Q: How does a nanobody grip the Ig-like SoxY domain-containing protein at a site of strands and loops, where greasy side chains lie among polar groups that are costly to bury unpaired?

The target: MQTRRQNMKQTVALVGALASTGLLPLPARAFNKKAFEAKSVLDAAKAFGGDTLVESKEVTIQGPDIAENGAVVPLGAATTAAGVKHMLILVEKNPNVLVAMFNVSDAVVPNFATRAKMGQSSDVYALAVMNDGRALFAKKEVKVTLGGCGG

The starting nanobody: QVQLVESGGGLVQAGGSLRLSCAASGNISDFNIVGWYRQTPGSQRELVATIIIDKRYYAGNTNYVDSVKGRFTISGDNAKNTVYLQMSSLKPEDTAVYYCNLALVLDPGGQQYNYWGQGTQVTVSS

Modelled complex:
Amino acid sequence: MQTRRQNMKQTVALVGALASTGLLPLPARAFNKKAFEAKSVLDAAKAFGGDTLVESKEVTIQGPDIAENGAVVPLGAATTAAGVKHMLILVEKNPNVLVAMFNVSDAVVPNFATRAKMGQSSDVYALAVMNDGRALFAKKEVKVTLGGCGG
Amino acid sequence: QVQLVESGGGLVQAGGSLRLSCAASGNISDFNIVGWYRQTPGSQRELVATIIIDKRYYAGNTNYVDSVKGRFTISGDNAKNTVYLQMSSLKPEDTAVYYCNLALVLDPGGQQYNYWGQGTQVTVSS
Repeated sequence: MQTRRQNMKQTVALVGALASTGLLPLPARAFNKKAFEAKSVLDAAKAFGGDTLVESKEVTIQGPDIAENGAVVPLGAATTAAGVKHMLILVEKNPNVLVAMFNVSDAVVPNFATRAKMGQSSDVYALAVMNDGRALFAKKEVKVTLGGCGG
Repeated sequence: QVQLVESGGGLVQAGGSLRLSCAASGNISDFNIVGWYRQTPGSQRELVATIIIDKRYYAGNTNYVDSVKGRFTISGDNAKNTVYLQMSSLKPEDTAVYYCNLALVLDPGGQQYNYWGQGTQVTVSS
């Protein structure tokens, strides 16, 4: 049975391995402050190397058609595309559009979700930022009847 | 610390129905995304259907790949920590091992961990 020293080594190795595989995406928002302050979908994509937005059926955005409480809106993003570096979830009309970024690797299923605050009705986006510089996207409108503090 | 157990697979004639279950145990949060995936020998796992489980927000959001729309339904039972895949109008091309995946959100900002079940075989005969 391993001691406290072994548990600490395993913890460090696990965090490192998970971070490199995307299983434990360490605080990406702290490293990408500029991206999390972006005011447009394109600017957020560019912060992660997505220079061109391309609408694609290979990306899926999940979310309610109507959110009765904008403070807690579940949104999901998925992709079937190969060669994806990052998945992003964005709310176009939030003051800061980027809600979440997920690192994608071979060990991570490219199907991610988060809760978003939406102060008003808005298009919401899922982006798959490709290794080749494209950002594949899907979008849908989410109507909000009781707005949250979106930012 | 999450375990997933799939069940409900089997052999069925084309046109038949099966209901797969994915029972989750362990340290499960109130916000998850659960997906059913399938795999045939020599191929990568492909997505079949997903559901967002948000115990604080009651509307479940589902998504399906085109090949199963109208035939498969994903649903959840939060009281049992179980997600189902109801499969109807089964076709031979639905034959595969079906896997459940649970993505657990532990941190603000959308960080997730993924857990897989062991898989359950579905075989659809002519």

A: It needs to match both shape and hydrogen bonding. Everything said here about binding, structures and outcomes alike, is computed rather than measured. Numbering runs sequentially along each chain, not by an antibody scheme. Substitutions are always in the binder, and the residues they contact belong to the target.

Q: The first round combines F31V, Q112I and N114M. In CDR1, F31 rests on P74, A113, T114 and R115. In CDR3, Q112 lies against F102 and F112 and hydrogen-bonds to A113's backbone, while N114 has no stable partner. Would these change binding?

A: Yes, it is predicted to weaken, and the starting sequence remains the working design. No reliable pose emerges. Isoleucine cannot make glutamine's side-chain hydrogen bond, which may matter, but no substitution is isolated.

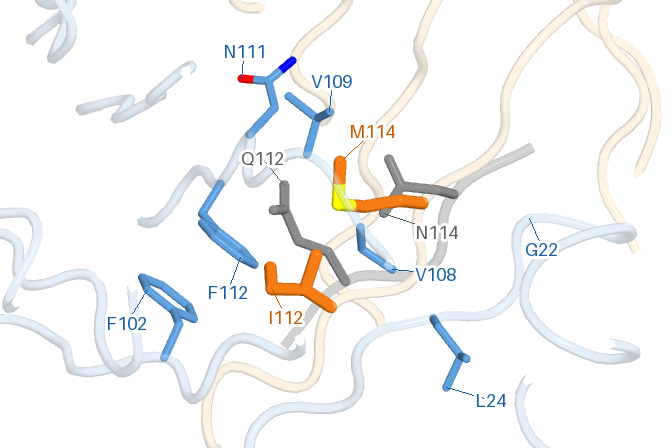
Q112I and N114M near target F102, N111 and F112, with old side chains gray, new ones orange and target residues blue. Dashes in these pictures mark polar contacts in a single prediction; the description keeps to bonds found in a majority of the models.

Q: Next come I33S, G110V and Q111E. I33 sits against N111 and A113, G110 grazes F102, and Q111 has no lasting contact. Is binding tightened or loosened?

A: Tightened, by the look of the prediction, so all three are kept. The pose moves, and binder S33 and N101 both hydrogen-bond to target N111, although binder D30 loses its salt bridge to R115. V110 finds no steady partner, and E111 only brushes T11 and L14. Giving N111's amide polar partners is a plausible source of the gain.

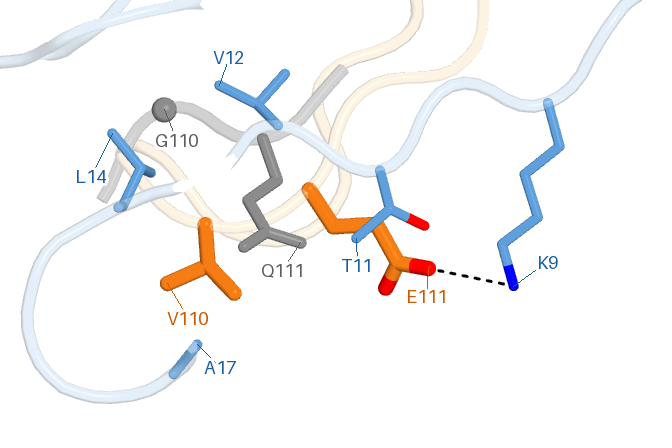
G110V and Q111E near target T11 and L14, with the old binder laid onto the new pose.

Q: In CDR2, I52 packs against Q62, P74 and L75. Would I52L be expected to raise or lower binding?

A: Raise it, most likely, and it is carried forward. Leucine keeps the same partners, and binder D54 now meets P74. Branching farther from the backbone probably suits this patch better.

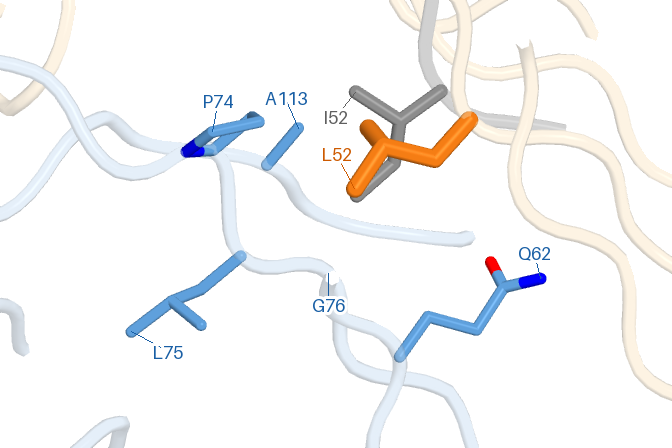
I52L beside target Q62, P74 and L75.

Q: Y58 lies on A67 and P74 and hydrogen-bonds to the backbone of N69 and V72; Y115 has no regular contact. Is Y58F with Y115H an improvement?

A: No, it's a large predicted step backward, with no trustworthy pose, and is dropped. Phenylalanine lacks the hydroxyl that probably ties Y58 to that loop, though Y115H may also contribute.

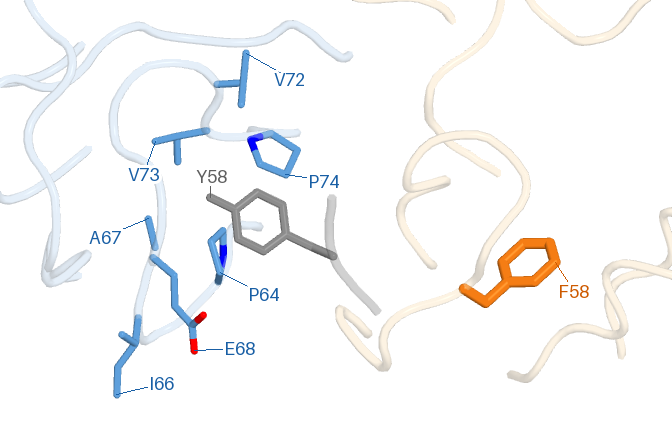
Y58F near target A67, V72 and P74, with the variant laid onto the earlier design's pose.

Q: In the working design, V110 now leans on L14. Weaker or stronger with V110G?

A: Stronger in the model, so glycine returns. It has no steady contact, so packing doesn't explain the gain; CDR3 may prefer its flexibility. This also suggests valine was not what helped earlier.

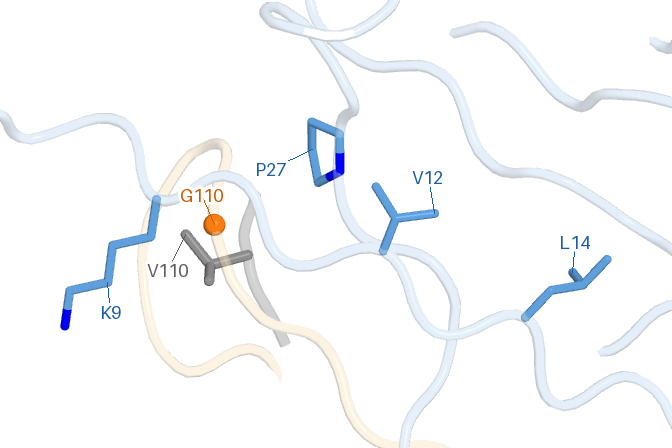
V110G near target V12 and L14.

Q: F31 still covers P74, A113, T114 and R115, while N32 holds nothing consistently. Would F31T with N32F make any difference?

A: Yes, binding is predicted to strengthen, and both stay. T31 retains P74 and R115, while F32 just skims A113. As the binder shifts, its Y37 reaches V108 and its A103 reaches F112, but its D54 loses a salt bridge to R115 and its N63 leaves Q62. A smaller residue at 31 may let it settle differently.

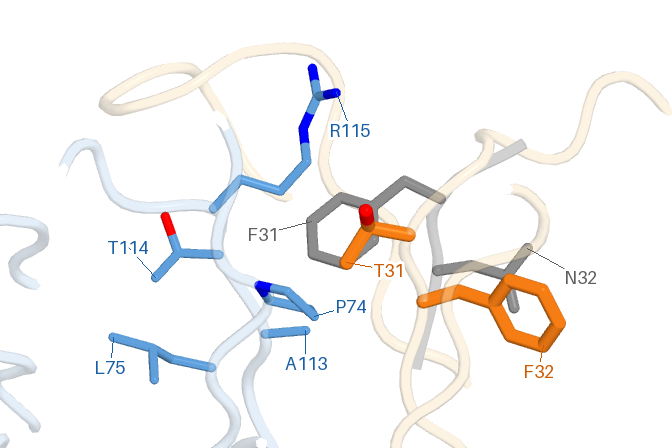
F31T and N32F beside target P74, A113 and R115.

Q: D54 touches P74, and Y57 packs against A67 and P74. Do D54M and Y57N tighten or loosen binding?

A: They appear to loosen it greatly in the prediction, and are discarded. M54 still meets P74, but N57 scarcely reaches E68. The pose shifts, separating binder T31 from R115, Y37 from V108 and L52 from G76. Losing the ring's packing may be partly responsible.

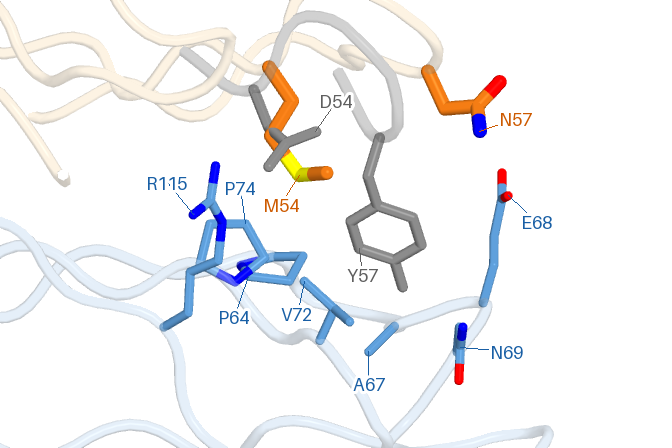
Y57N and D54M near target A67, E68 and P74.

Q: T50 hydrogen-bonds to Q62, A103 sits against N111 and F112, and D107 forms a salt bridge with R115. Should T50V, A103V and D107E raise or lower binding?

A: Lower it sharply, by the prediction, so none is kept. Both valines retain their neighbors, but V50 cannot hydrogen-bond to Q62, and E107 disengages. In the altered pose, binder D54 regains R115, while Y37 gives up V108, P110 and its bond to V109's backbone, merely packing on V109. The lost polar pairings probably cost more than the added bulk returns.

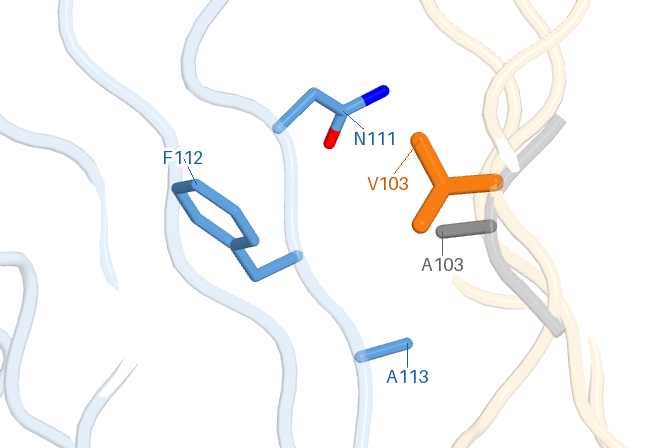
A103V beside target N111, F112 and A113.

Q: Y113 only grazes V12, and Y115 has no stable partner. Is Y113W with Y115W an improvement?

A: No, a major step backward in the model, and both tyrosines stay. There is no dependable pose. The old contacts don't explain this; larger rings might disturb CDR3's own shape.

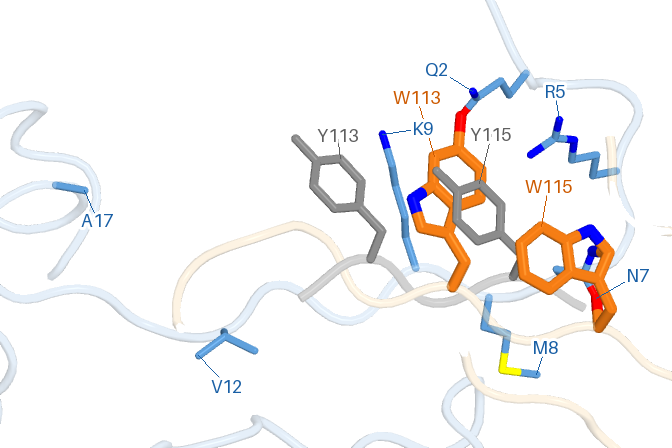
Y113W and Y115W near target M8, K9 and V12.

Q: L52 spans Q62, P74, L75 and G76, D54 touches P74, and E111 brushes V15. Weaker or stronger with L52V, D54E and E111P?

A: Much weaker, as computed, so the working design stands. E54 keeps P74, P111 meets L24 and binder Y57 gains V72, but V52 no longer reaches G76, and the shift takes binder T31 off P74. Valine may be too short, though proline could also distort CDR3.

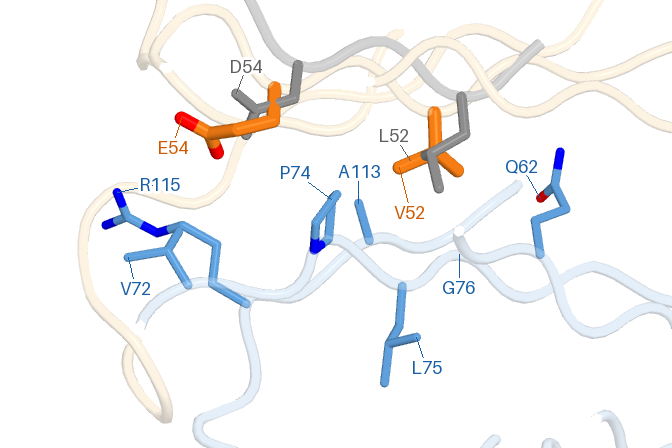
L52V and D54E beside target Q62, P74 and G76.

Q: F32 skims A113, D107 pairs with R115, and G110 has no steady partner. Would F32Y, D107Q and G110P alter binding?

A: Yes, it is predicted to be far weaker, and they are set aside. The pose moves, leaving only glancing contacts: Y32 with A113, Q107 with R115, and P110 with A13 and L14. Removing the charge and stiffening the loop are both plausible costs.

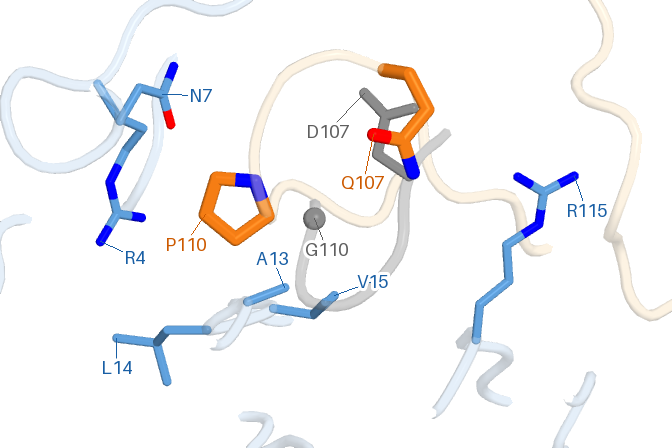
G110P and D107Q near target A13, L14 and R115.

Q: T50 bonds to Q62, and L52 fills the patch from P74 to G76. Is binding tightened or loosened by T50V with L52W?

A: Greatly loosened, the modelling suggests, so neither is adopted. No convincing pose is found. Tryptophan may overfill the space, while valine again removes Q62's hydroxyl partner.

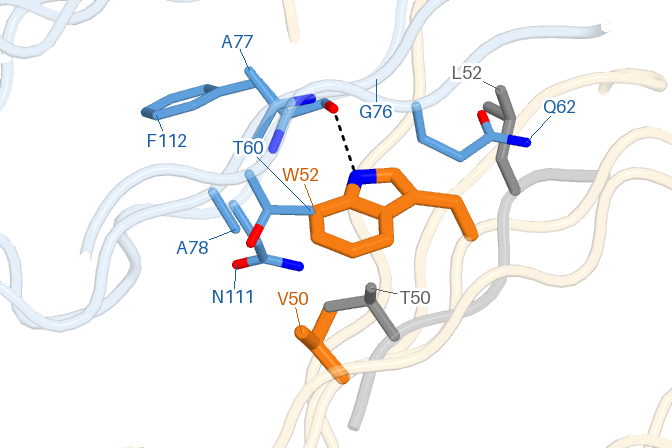
L52W and T50V near target T60, Q62 and G76.

Q: Y57 rests on A67 and P74. Would Y57K alone be expected to raise or lower binding?

A: Lower it, most likely, so tyrosine stays. K57 makes no lasting contact, and binder Y37 and N101 lose their packing on V108 and P110, respectively. A flexible, charged chain seems a poor replacement for the ring in this setting.

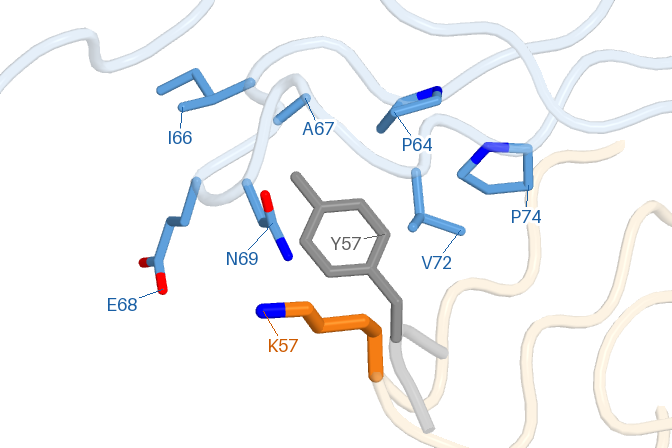
Y57K near target A67, E68 and P74.

Q: N101 packs against P110 and hydrogen-bonds to N111 through both side chain and backbone; V105 lies on A113 and T114. Is N101Y with V105L an improvement?

A: No, it's a big predicted setback and is not retained. L105 keeps its partners, but Y101 only packs on N111, bonding to V109's backbone instead. The binder shifts, its W116 meeting V109 and its Y37 losing V108, V109 and P110. The ring probably displaces a close-fitting polar network.

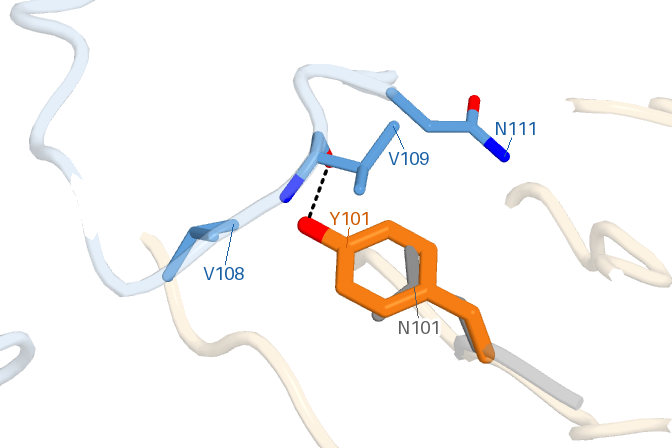
N101Y near target V108, V109 and N111, with the old binder laid onto the new pose.

Q: D30 has no steady partner, F32 skims A113, and Y57 lies on A67 and P74. Weaker or stronger with D30S, F32N and Y57K?

A: Stronger, as predicted, and all three are kept. In a shifted pose, S30 hydrogen-bonds to R115, N32 brushes A113, and K57 again has no stable contact. Since Y57K alone fared worse, the CDR1 changes probably compensate, perhaps through serine's new bond. The ring at 57 is evidently dispensable here.

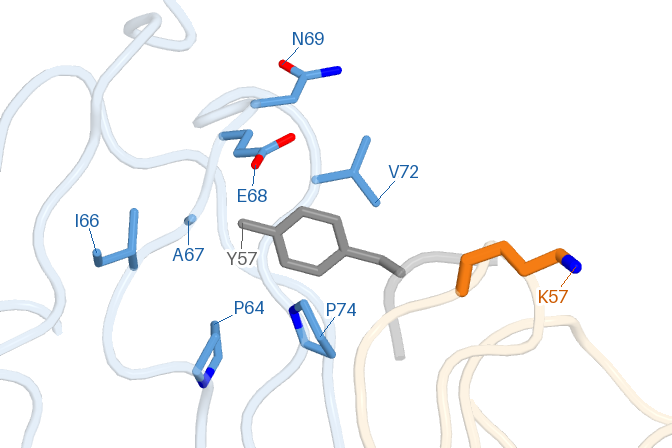
Y57K near target P64, A67 and P74.

Q: Which design is best overall?

A: This latest one, with D30S, F31T, I33S, I52L, Y57K and Q111E. It is predicted to bind far better than the start, with a confidently modelled interface.

Its sequence: QVQLVESGGGLVQAGGSLRLSCAASGNISSTNSVGWYRQTPGSQRELVATILIDKRKYAGNTNYVDSVKGRFTISGDNAKNTVYLQMSSLKPEDTAVYYCNLALVLDPGGEQYNYWGQGTQVTVSS

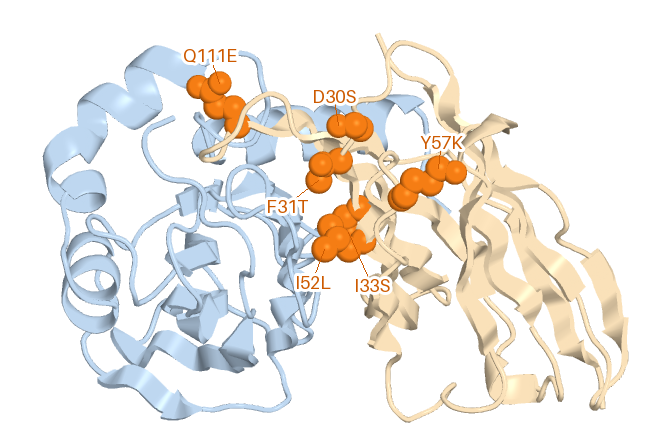
The whole final complex, with the target pale blue, the binder pale orange and side chains that differ from the start as orange spheres.

Q: So what does this target want from a binder?

A: The predictions favor compact polar side chains facing its polar groups: binder S30 and T31 at R115, S33 and N101 at N111, and T50 at Q62. Binder Y37, Q112 and N114 add hydrogen bonds to the target's backbone.

For packing, they favor leucine at binder position 52 against P74, L75 and G76, tyrosine at 58 against P64, A67 and P74, and modest A103 and V105 along target N111 to T114. Framework Y37, R45 and W116 together cover target V108 and P110. Binder position 110 does better as glycine than as valine.

They disfavor replacing hydrogen-bonding groups with hydrocarbon, adding large rings at binder positions 52, 101, 113 or 115, and putting proline in CDR3. Those warnings come from combined substitutions, so each is less certain than the isolated preferences for L52 and G110.